# Shaping a minibinder against a fungal HEAT repeat protein

A phenylalanine sat on one of the target's helices, directly after another in the sequence, offering a broad, oily ring for a binder to lean on. The target was a HEAT repeat domain-containing protein from Cochliobolus sativus, possibly just one domain of it, and its partner was a 63-residue minibinder.

Target sequence: MDPRLSTLPLSKNASDHQSYLNAIAAQLEDENSFFREAAVIALGKQPTLPSHILQGVATQLEDKEGAIRKSTLKVLDKQPNPPDSILRAVAGRIEDEFKFIRASTITALCKQPALPDDILKTLAALLGDKHSFAQAADIEILSKQPVFPNEIVEAVAAKLDDKDDFIHAAVVEKLGK

Starting binder: MEFEREFAEIFIALRAALPSPSILVAAVQIKEEFMEARKEGDEEKLKEALDKLKKLREKYESQ

Structure prediction before any mutation:
Amino acid sequence: MDPRLSTLPLSKNASDHQSYLNAIAAQLEDENSFFREAAVIALGKQPTLPSHILQGVATQLEDKEGAIRKSTLKVLDKQPNPPDSILRAVAGRIEDEFKFIRASTITALCKQPALPDDILKTLAALLGDKHSFAQAADIEILSKQPVFPNEIVEAVAAKLDDKDDFIHAAVVEKLGK
Amino acid sequence: MEFEREFAEIFIALRAALPSPSILVAAVQIKEEFMEARKEGDEEKLKEALDKLKKLREKYESQ
């Protein structure tokens, strides 16, 4: 890497740095997926990203290319204390068509010490969806939460009469804690 | 493989530097040459495009 180019946009002043990050973020809209992914990776080299940039990165979670969705999850997973809007965008990938995306989503959500109630309600709703690919993953995420809201406990308990022994075991474990 | 990652890193950074219109147009043209070479699997053309981009970066830095 040429040191002159790599240091110029990052070291000069705050307004230059913000303009540089905004210009990289504009390249998230490139028609070619190779350059969209390069923009995601470049933003991911920042230890923290401004909220506006994070929201732009999160839109790439809906990219048609699975590689970009995965790279995006990796960048978002590195961000400290993500706002609830970012967590909601991440949770939207729990039923992604690709196993590696679903696994990355589970990993990111499991790292959170507590998830917002609306995410927990969404995960509980997926337990009732017979066509959901993510039931096992939802149970893993839910089982790691320190506390359930009462309405979630009731929704999960209603599934204890379900013949799916996997759901039953996960719910019993959580309630016994 | 290394050529492609190096090209993308330089291109993203150069475009983000908000260069003059003449440099930006040249960079976009070089990107199109790079993309065509990728489609053809032509490693020599990939190297040529990378070299052109490095020279364009030097031109930018000399201004």
């Amino acid at each position: 890497m040429d040191p002159r180019l790599s240091t110029l946009p990052l070291s000069k002043n705050a307004s230059d740095h913000q303009s540089y990050l905004n210009a990289i973020a504009a390249q998230l809209e490139d028609e070619n997926s190779f350059f969209r992914e390069a923009a995601v990776i470049a933003l991911g080299k920042q230890p923290t990203l401004p909220s506006h940039i994070l929201q732009g990165v999160a839109t790439q979670l809906e990219d048609k290319e699975g590689a970009i969705r995965k790279s995006t999850l990796k960048v978002l997973d590195k961000q400290p204390n993500p706002p609830d809007s970012i967590l909601r965008a991440v949770a939207g990938r729990i039923e992604d068509e690709f196993k590696f995306i679903r696994a990355s989503t589970i990993t990111a959500l499991c790292k959170q010490p507590a998830l917002p109630d609306d995410i927990l309600k969404t995960l509980a709703a997926l337990l009732g969806d017979k066509h959901s690919f993510a039931q096992a993953a939802d149970i893993e995420i839910l089982s790691k939460q320190p506390v359930f809201p009462n309405e979630i406990v009731e929704a999960v308990a209603a599934k204890l009469d379900d013949k799916d022994d996997f759901i039953h075991a996960a719910v019993v474990e959580k309630l016994g804690k | 493989m290394e050529f492609e990652r190096e090209f993308a890193e330089i291109f993203i950074a150069l475009r983000a530097a908000l260069p003059s219109p003449s440099i930006l147009v040249a960079a976009v043209q070089i990107k199109e040459e790079f993309m065509e070479a990728r489609k053809e699997g032509d490693e020599e053309k990939l190297k040529e495009a990378l070299d052109k981009l490095k020279k364009l970066r030097e031109k930018y830095e000399s201004q």

All structures and binding outcomes here were computed by a prediction model, not measured.

At the start, the binder's first helix supplied most of the contacts. Its E4 and A8 rested on target F34, its F7 and F11 on target F35, and its I12 among target I24, Q27, A38 and A39. The second helix contributed K31, M35 and R38. Each variant was made from the parent, meaning the best design so far, and mutations always refer to the binder.

## 1. F11P/A13L/A16R

Judged against the parent, F11P/A13L/A16R gave greatly diminished predicted binding. In the first helix, F11 had rested on target F35, A13 had grazed target Y20, and A16 had fitted against target Y20 and A23. The variant could not be placed reliably. Proline may have broken the helix, or the larger side chains may have crowded the target, but these effects could not be separated.

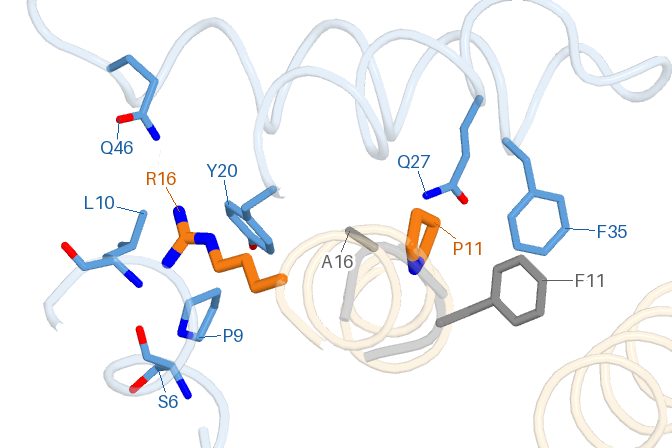
A16R and F11P laid onto the parent's pose near target Y20, Q27 and F35, with old side chains gray, new ones orange and target residues blue. In every panel, a dashed line is a polar contact in that particular model; some don't hold up in repeat predictions, and the text doesn't count them.

## 2. F11Y

According to the prediction, F11Y made the binder about as good as before at holding the target. Tyrosine kept an aromatic ring against target F35, although the binder shifted, its A8 leaving target F34 and its A16 leaving target A23. The added hydroxyl seemed tolerated, but the parent stayed.

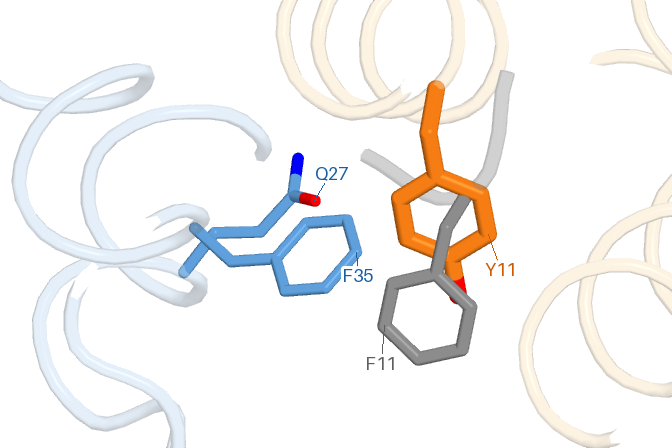
F11Y with target Q27 and F35.

## 3. R5K/M35L

With R5K/M35L, the modelled complex formed about as readily. Binder R5 had only brushed target F34, and lysine made no lasting contact. On the second helix, leucine kept methionine's contact with target F35 but not with N32. Both swaps conserved the side chain's character, and neither was kept.

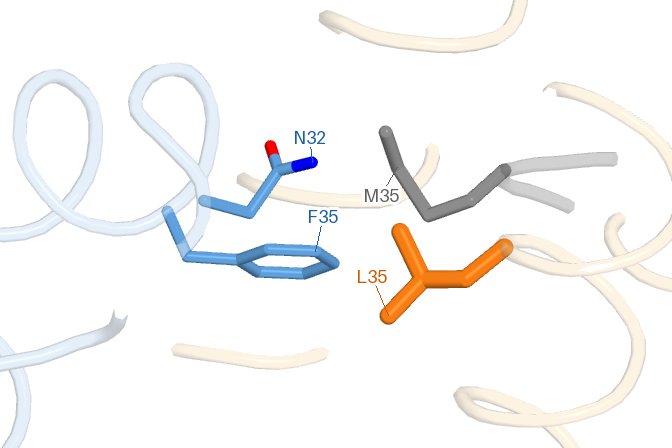
M35L with target N32 and F35.

## 4. R15E/L18M

The predicted binding verdict on R15E/L18M: worsened. Binder R15 had lain against target Q27, while L18, in the following loop, had skimmed target A23. No dependable arrangement emerged for the variant. A negative charge near target D30 may have been unwelcome, though the loop mutation could also have contributed.

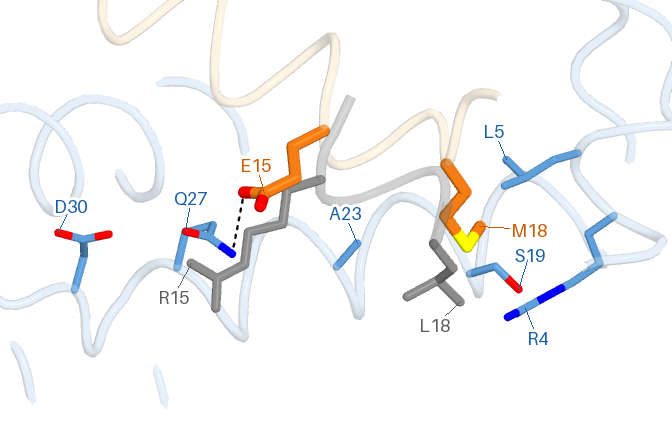
R15E and L18M with target S19, A23, Q27 and D30.

## 5. F34Y

If tested, F34Y was expected to come out behind the parent. The binder's F34, on its second helix, had made only glancing contact with the target's own F34, and the variant's placement was uncertain. So small a contact did not explain the loss; perhaps the hydroxyl disturbed the binder's internal packing.

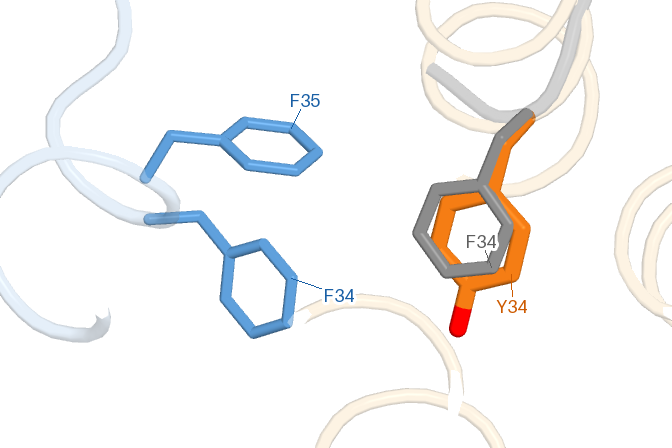
Binder F34Y laid onto the parent's pose near target F34 and F35.

## 6. E9Y/K31R

Compared with the parent, E9Y/K31R conferred improved predicted binding. Binder E9 had formed a salt bridge with target K45, whereas tyrosine lay against target L5 and I41. On the second helix, arginine preserved lysine's salt bridge to target D30 and its contact with F35. Binder I12 also gained contact with that ring.

Exposed salt bridges compete with water, so covering hydrophobic side chains may have been the better bargain, although neither mutation was tried alone. This variant became the parent.

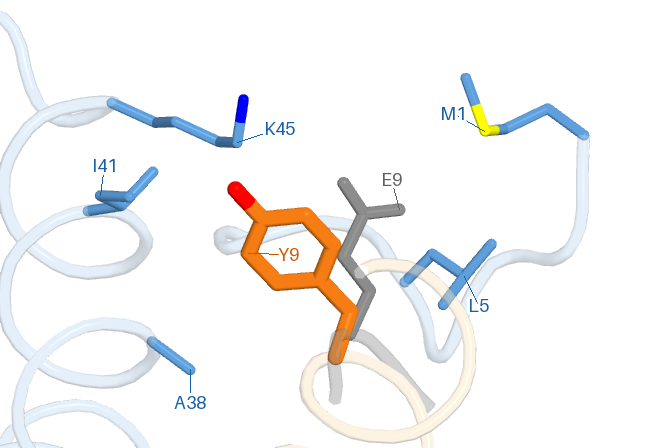
E9Y with target L5, I41 and K45.

## 7. L14N

The prediction was that L14N made the binder far worse at holding the target. L14, in the first helix, had no persistent target contact, so lost contacts could not explain why the variant lacked a credible placement. Leucine may have supported the binder's fold, a job poorly suited to asparagine, which is polar and a weak helix former.

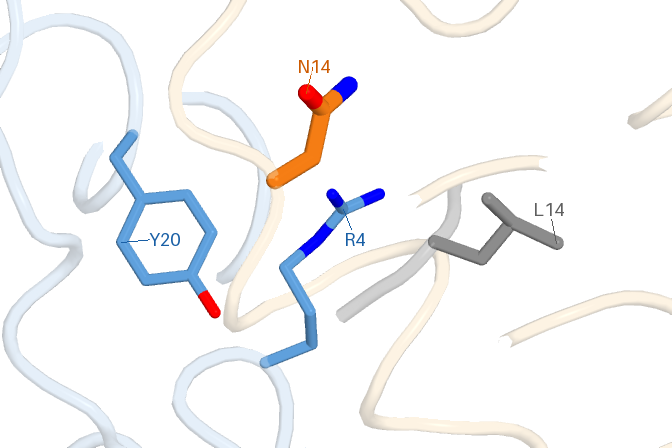
L14N laid onto the parent's pose, with target R4 and Y20.

## 8. I12R

Upon I12R, the modelled complex formed far less readily. Isoleucine had nestled among target I24, Q27, F35 and A38, with a backbone hydrogen bond to Q27. The arginine variant had no trustworthy pose. Its long, charged side chain probably could not fit this snug, largely nonpolar spot.

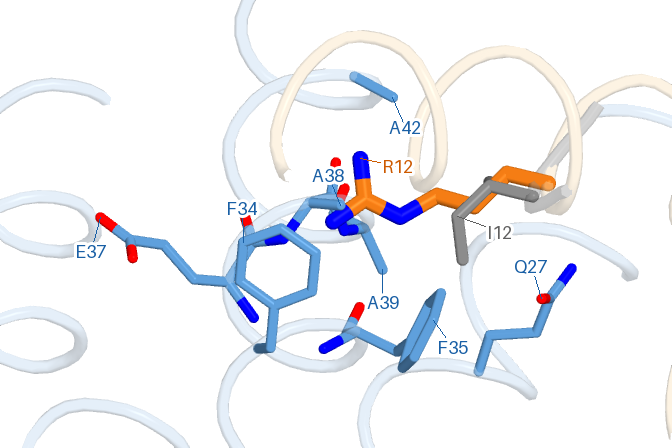
I12R laid onto the parent's pose among target Q27, F35, A38 and A39.

## 9. I12T/R15I/F34G

The computed verdict on binding for I12T/R15I/F34G: much worsened. The mutations put a polar group at binder position 12, removed an arginine that touched target Q27 and now paired with target D30, and replaced a second-helix ring with flexible glycine. The binder could not be positioned with confidence, and any of these changes might have been responsible.

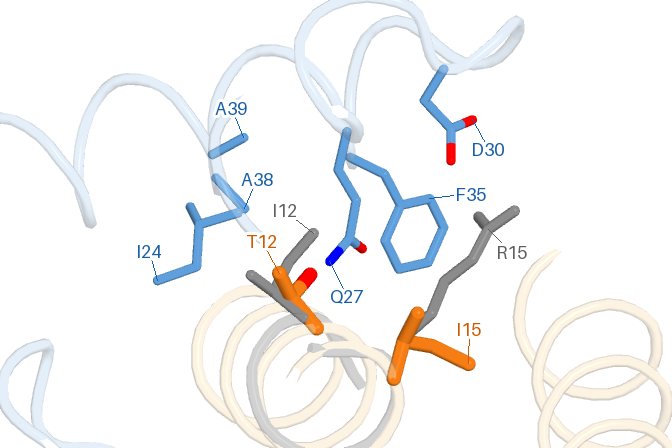
I12T and R15I laid onto the parent's pose near target I24, Q27, D30 and F35.

## 10. F11L/Y60N

In a test, F11L/Y60N was expected to trail the parent. Leucine still reached target F35, but the binder moved and its I12 lost contact with that ring. Position 60, on the third helix, had no stable target contact before or after. An aromatic residue at position 11 may have seated the helix better, though an effect of Y60N on the fold remained possible.

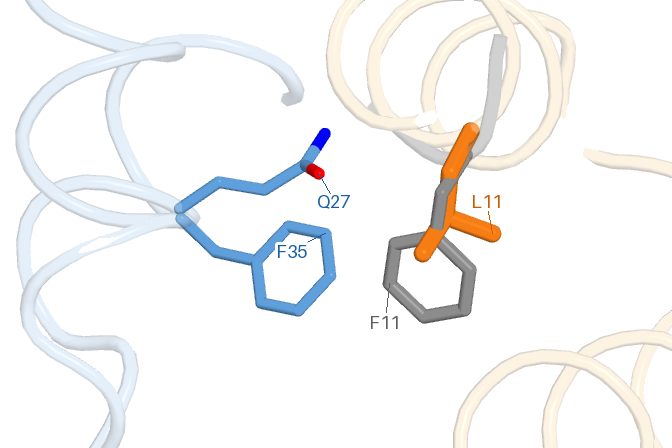
F11L with target Q27 and F35.

## 11. E4P/L14Y

Set against the parent, E4P/L14Y conferred sharply reduced binding in the prediction. Binder E4 had leaned on target F34, while L14 had no regular target partner. No convincing complex emerged. Proline may have distorted the start of the first helix, and tyrosine, like asparagine earlier, may have been a poor structural substitute for leucine.

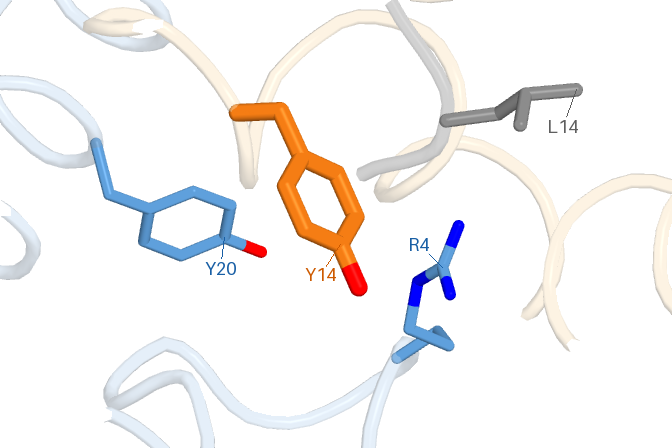
L14Y laid onto the parent's pose, with target R4 and Y20.

## 12. I12V

According to the model, I12V made the binder better at holding the target. Valine kept the backbone hydrogen bond to target Q27 and the packing against Q27, F35 and A38, while trading I24 for A39. Elsewhere, binder Y60 gained a hydrogen bond to the backbone of target L10.

One carbon smaller but still branched and nonpolar, valine plausibly let the helix settle more comfortably over the target's alanines. It was carried forward.

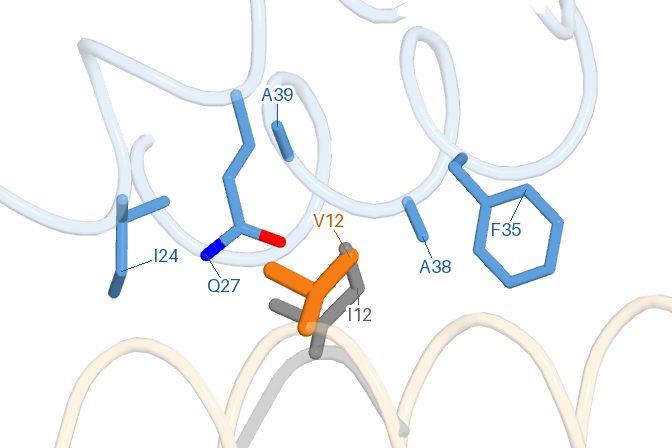
I12V with target I24, Q27, F35, A38 and A39.

## 13. R15K/L18Q

After R15K/L18Q, the predicted complex formed more readily. Lysine retained the positive charge and the contact with target Q27. In the loop, where leucine had hardly reached target A23, glutamine made a hydrogen bond to target S19. That polar pairing was a plausible source of the gain, though it was not isolated. Both mutations joined the parent.

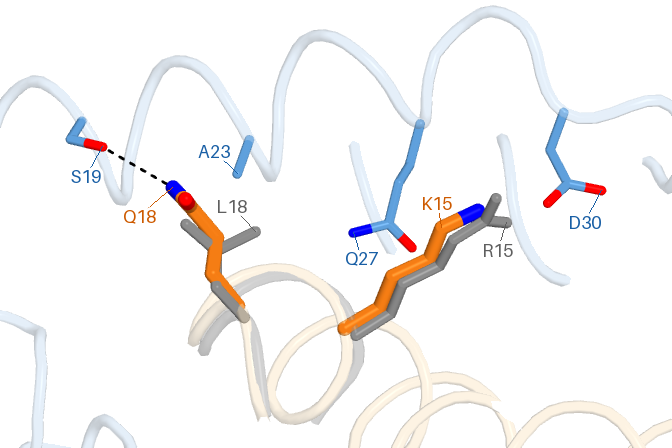
L18Q and R15K with target S19, A23, Q27 and D30.

## 14. A13V/A17M/A49V

The modelled binding verdict on A13V/A17M/A49V: improved. In the parent, binder A13 and A17 had both touched target L10. Now the pose shifted, with M17 lying against target Y20 and V13 just grazing target L5, Y20 and A42. Position 49, on the third helix, remained without a lasting contact.

Binder R5 gained a salt bridge to target E37, while binder Y9 left target L5 and binder R57 left target L10. Flexible methionine suits an aromatic neighbor, but the benefit could have come from the wider rearrangement. All three mutations were kept.

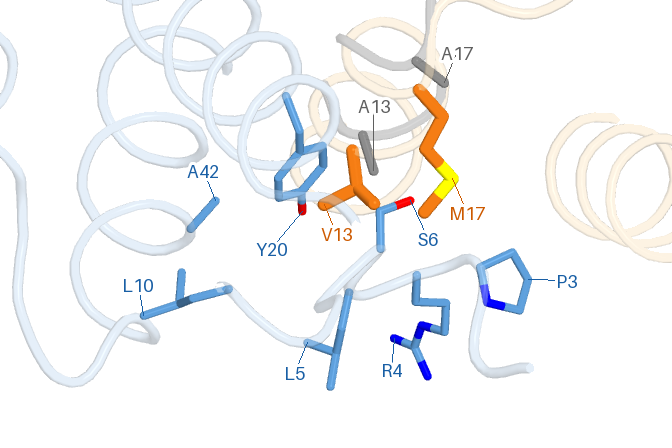
A17M and A13V with target L5, L10, Y20 and A42.

## 15. R57K/Y60F

If tested, R57K/Y60F was expected to finish roughly level with the parent. Neither third-helix position held a steady contact with the target by this point, and the conservative replacements added none. The parent was retained.

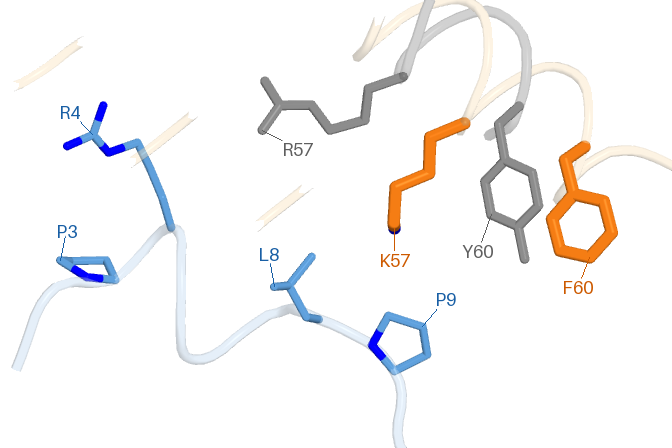
R57K and Y60F with target P3, R4, L8 and P9.

## 16. A16G/Y60H

Judged against the parent, A16G/Y60H left predicted binding about the same. Alanine had sat against target Y20, A23 and I24, which glycine only brushed, and histidine found no stable target partner. Binder V12 gained target I24, but the salt bridge to target E37 and the hydrogen bond to target S19 disappeared. Gains and losses may have balanced, and the mutations were not kept.

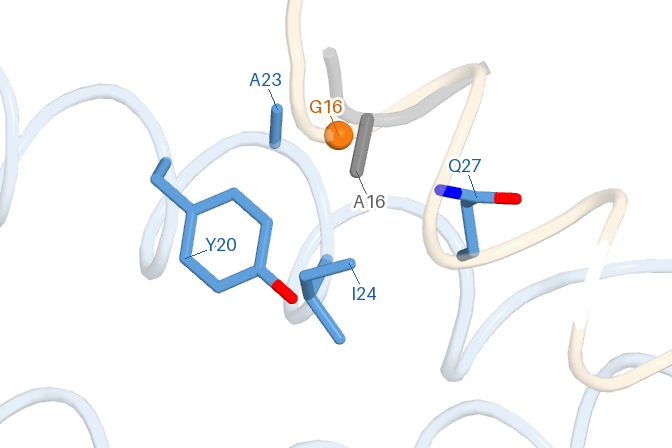
A16G with target Y20, A23, I24 and Q27.

## What this target wants from a binder

The best design was variant 14, carrying E9Y/I12V/A13V/R15K/A17M/L18Q/K31R/A49V. Its predicted binding was far better than the starting design's, and its interface was modelled with confidence.

Final binder: MEFEREFAYIFVVLKAMQPSPSILVAAVQIREEFMEARKEGDEEKLKEVLDKLKKLREKYESQ

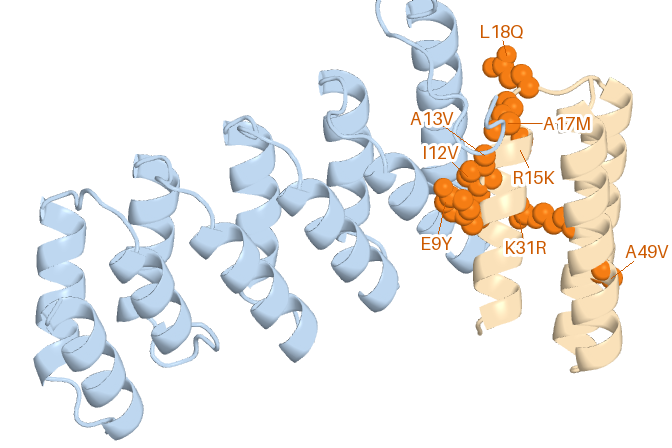
The final complex, with the target pale blue, the binder pale orange and side chains that differ from the start as orange spheres.

The predictions favored an intact first helix with a compact, nonpolar side chain at position 12, facing target Q27, F35, A38 and A39. Valine beat isoleucine there, and arginine fared far worse. Binder F7, A8, F11, R31 and M35 completed the cover over target F35, with either phenylalanine or tyrosine acceptable at position 11. Binder M1, E4, A8 and R38 surrounded target F34.

Other preferences came from combined mutations and were less certain. They were tyrosine at binder position 9 against target I41, A42 and K45, methionine at 17 against target Y20, and glutamine at 18 to hydrogen bond with target S19. The favored designs also kept a small residue at binder position 16 and positive charges at 15 and 31, near target Q27 and D30.

The predictions argued against a long, charged residue at binder position 12 and, more tentatively, against first-helix prolines or a negative charge at 15. They also favored leaving the binder's L14 and F34 alone: these had little or no contact with the target, yet every variant that changed either was predicted to bind worse.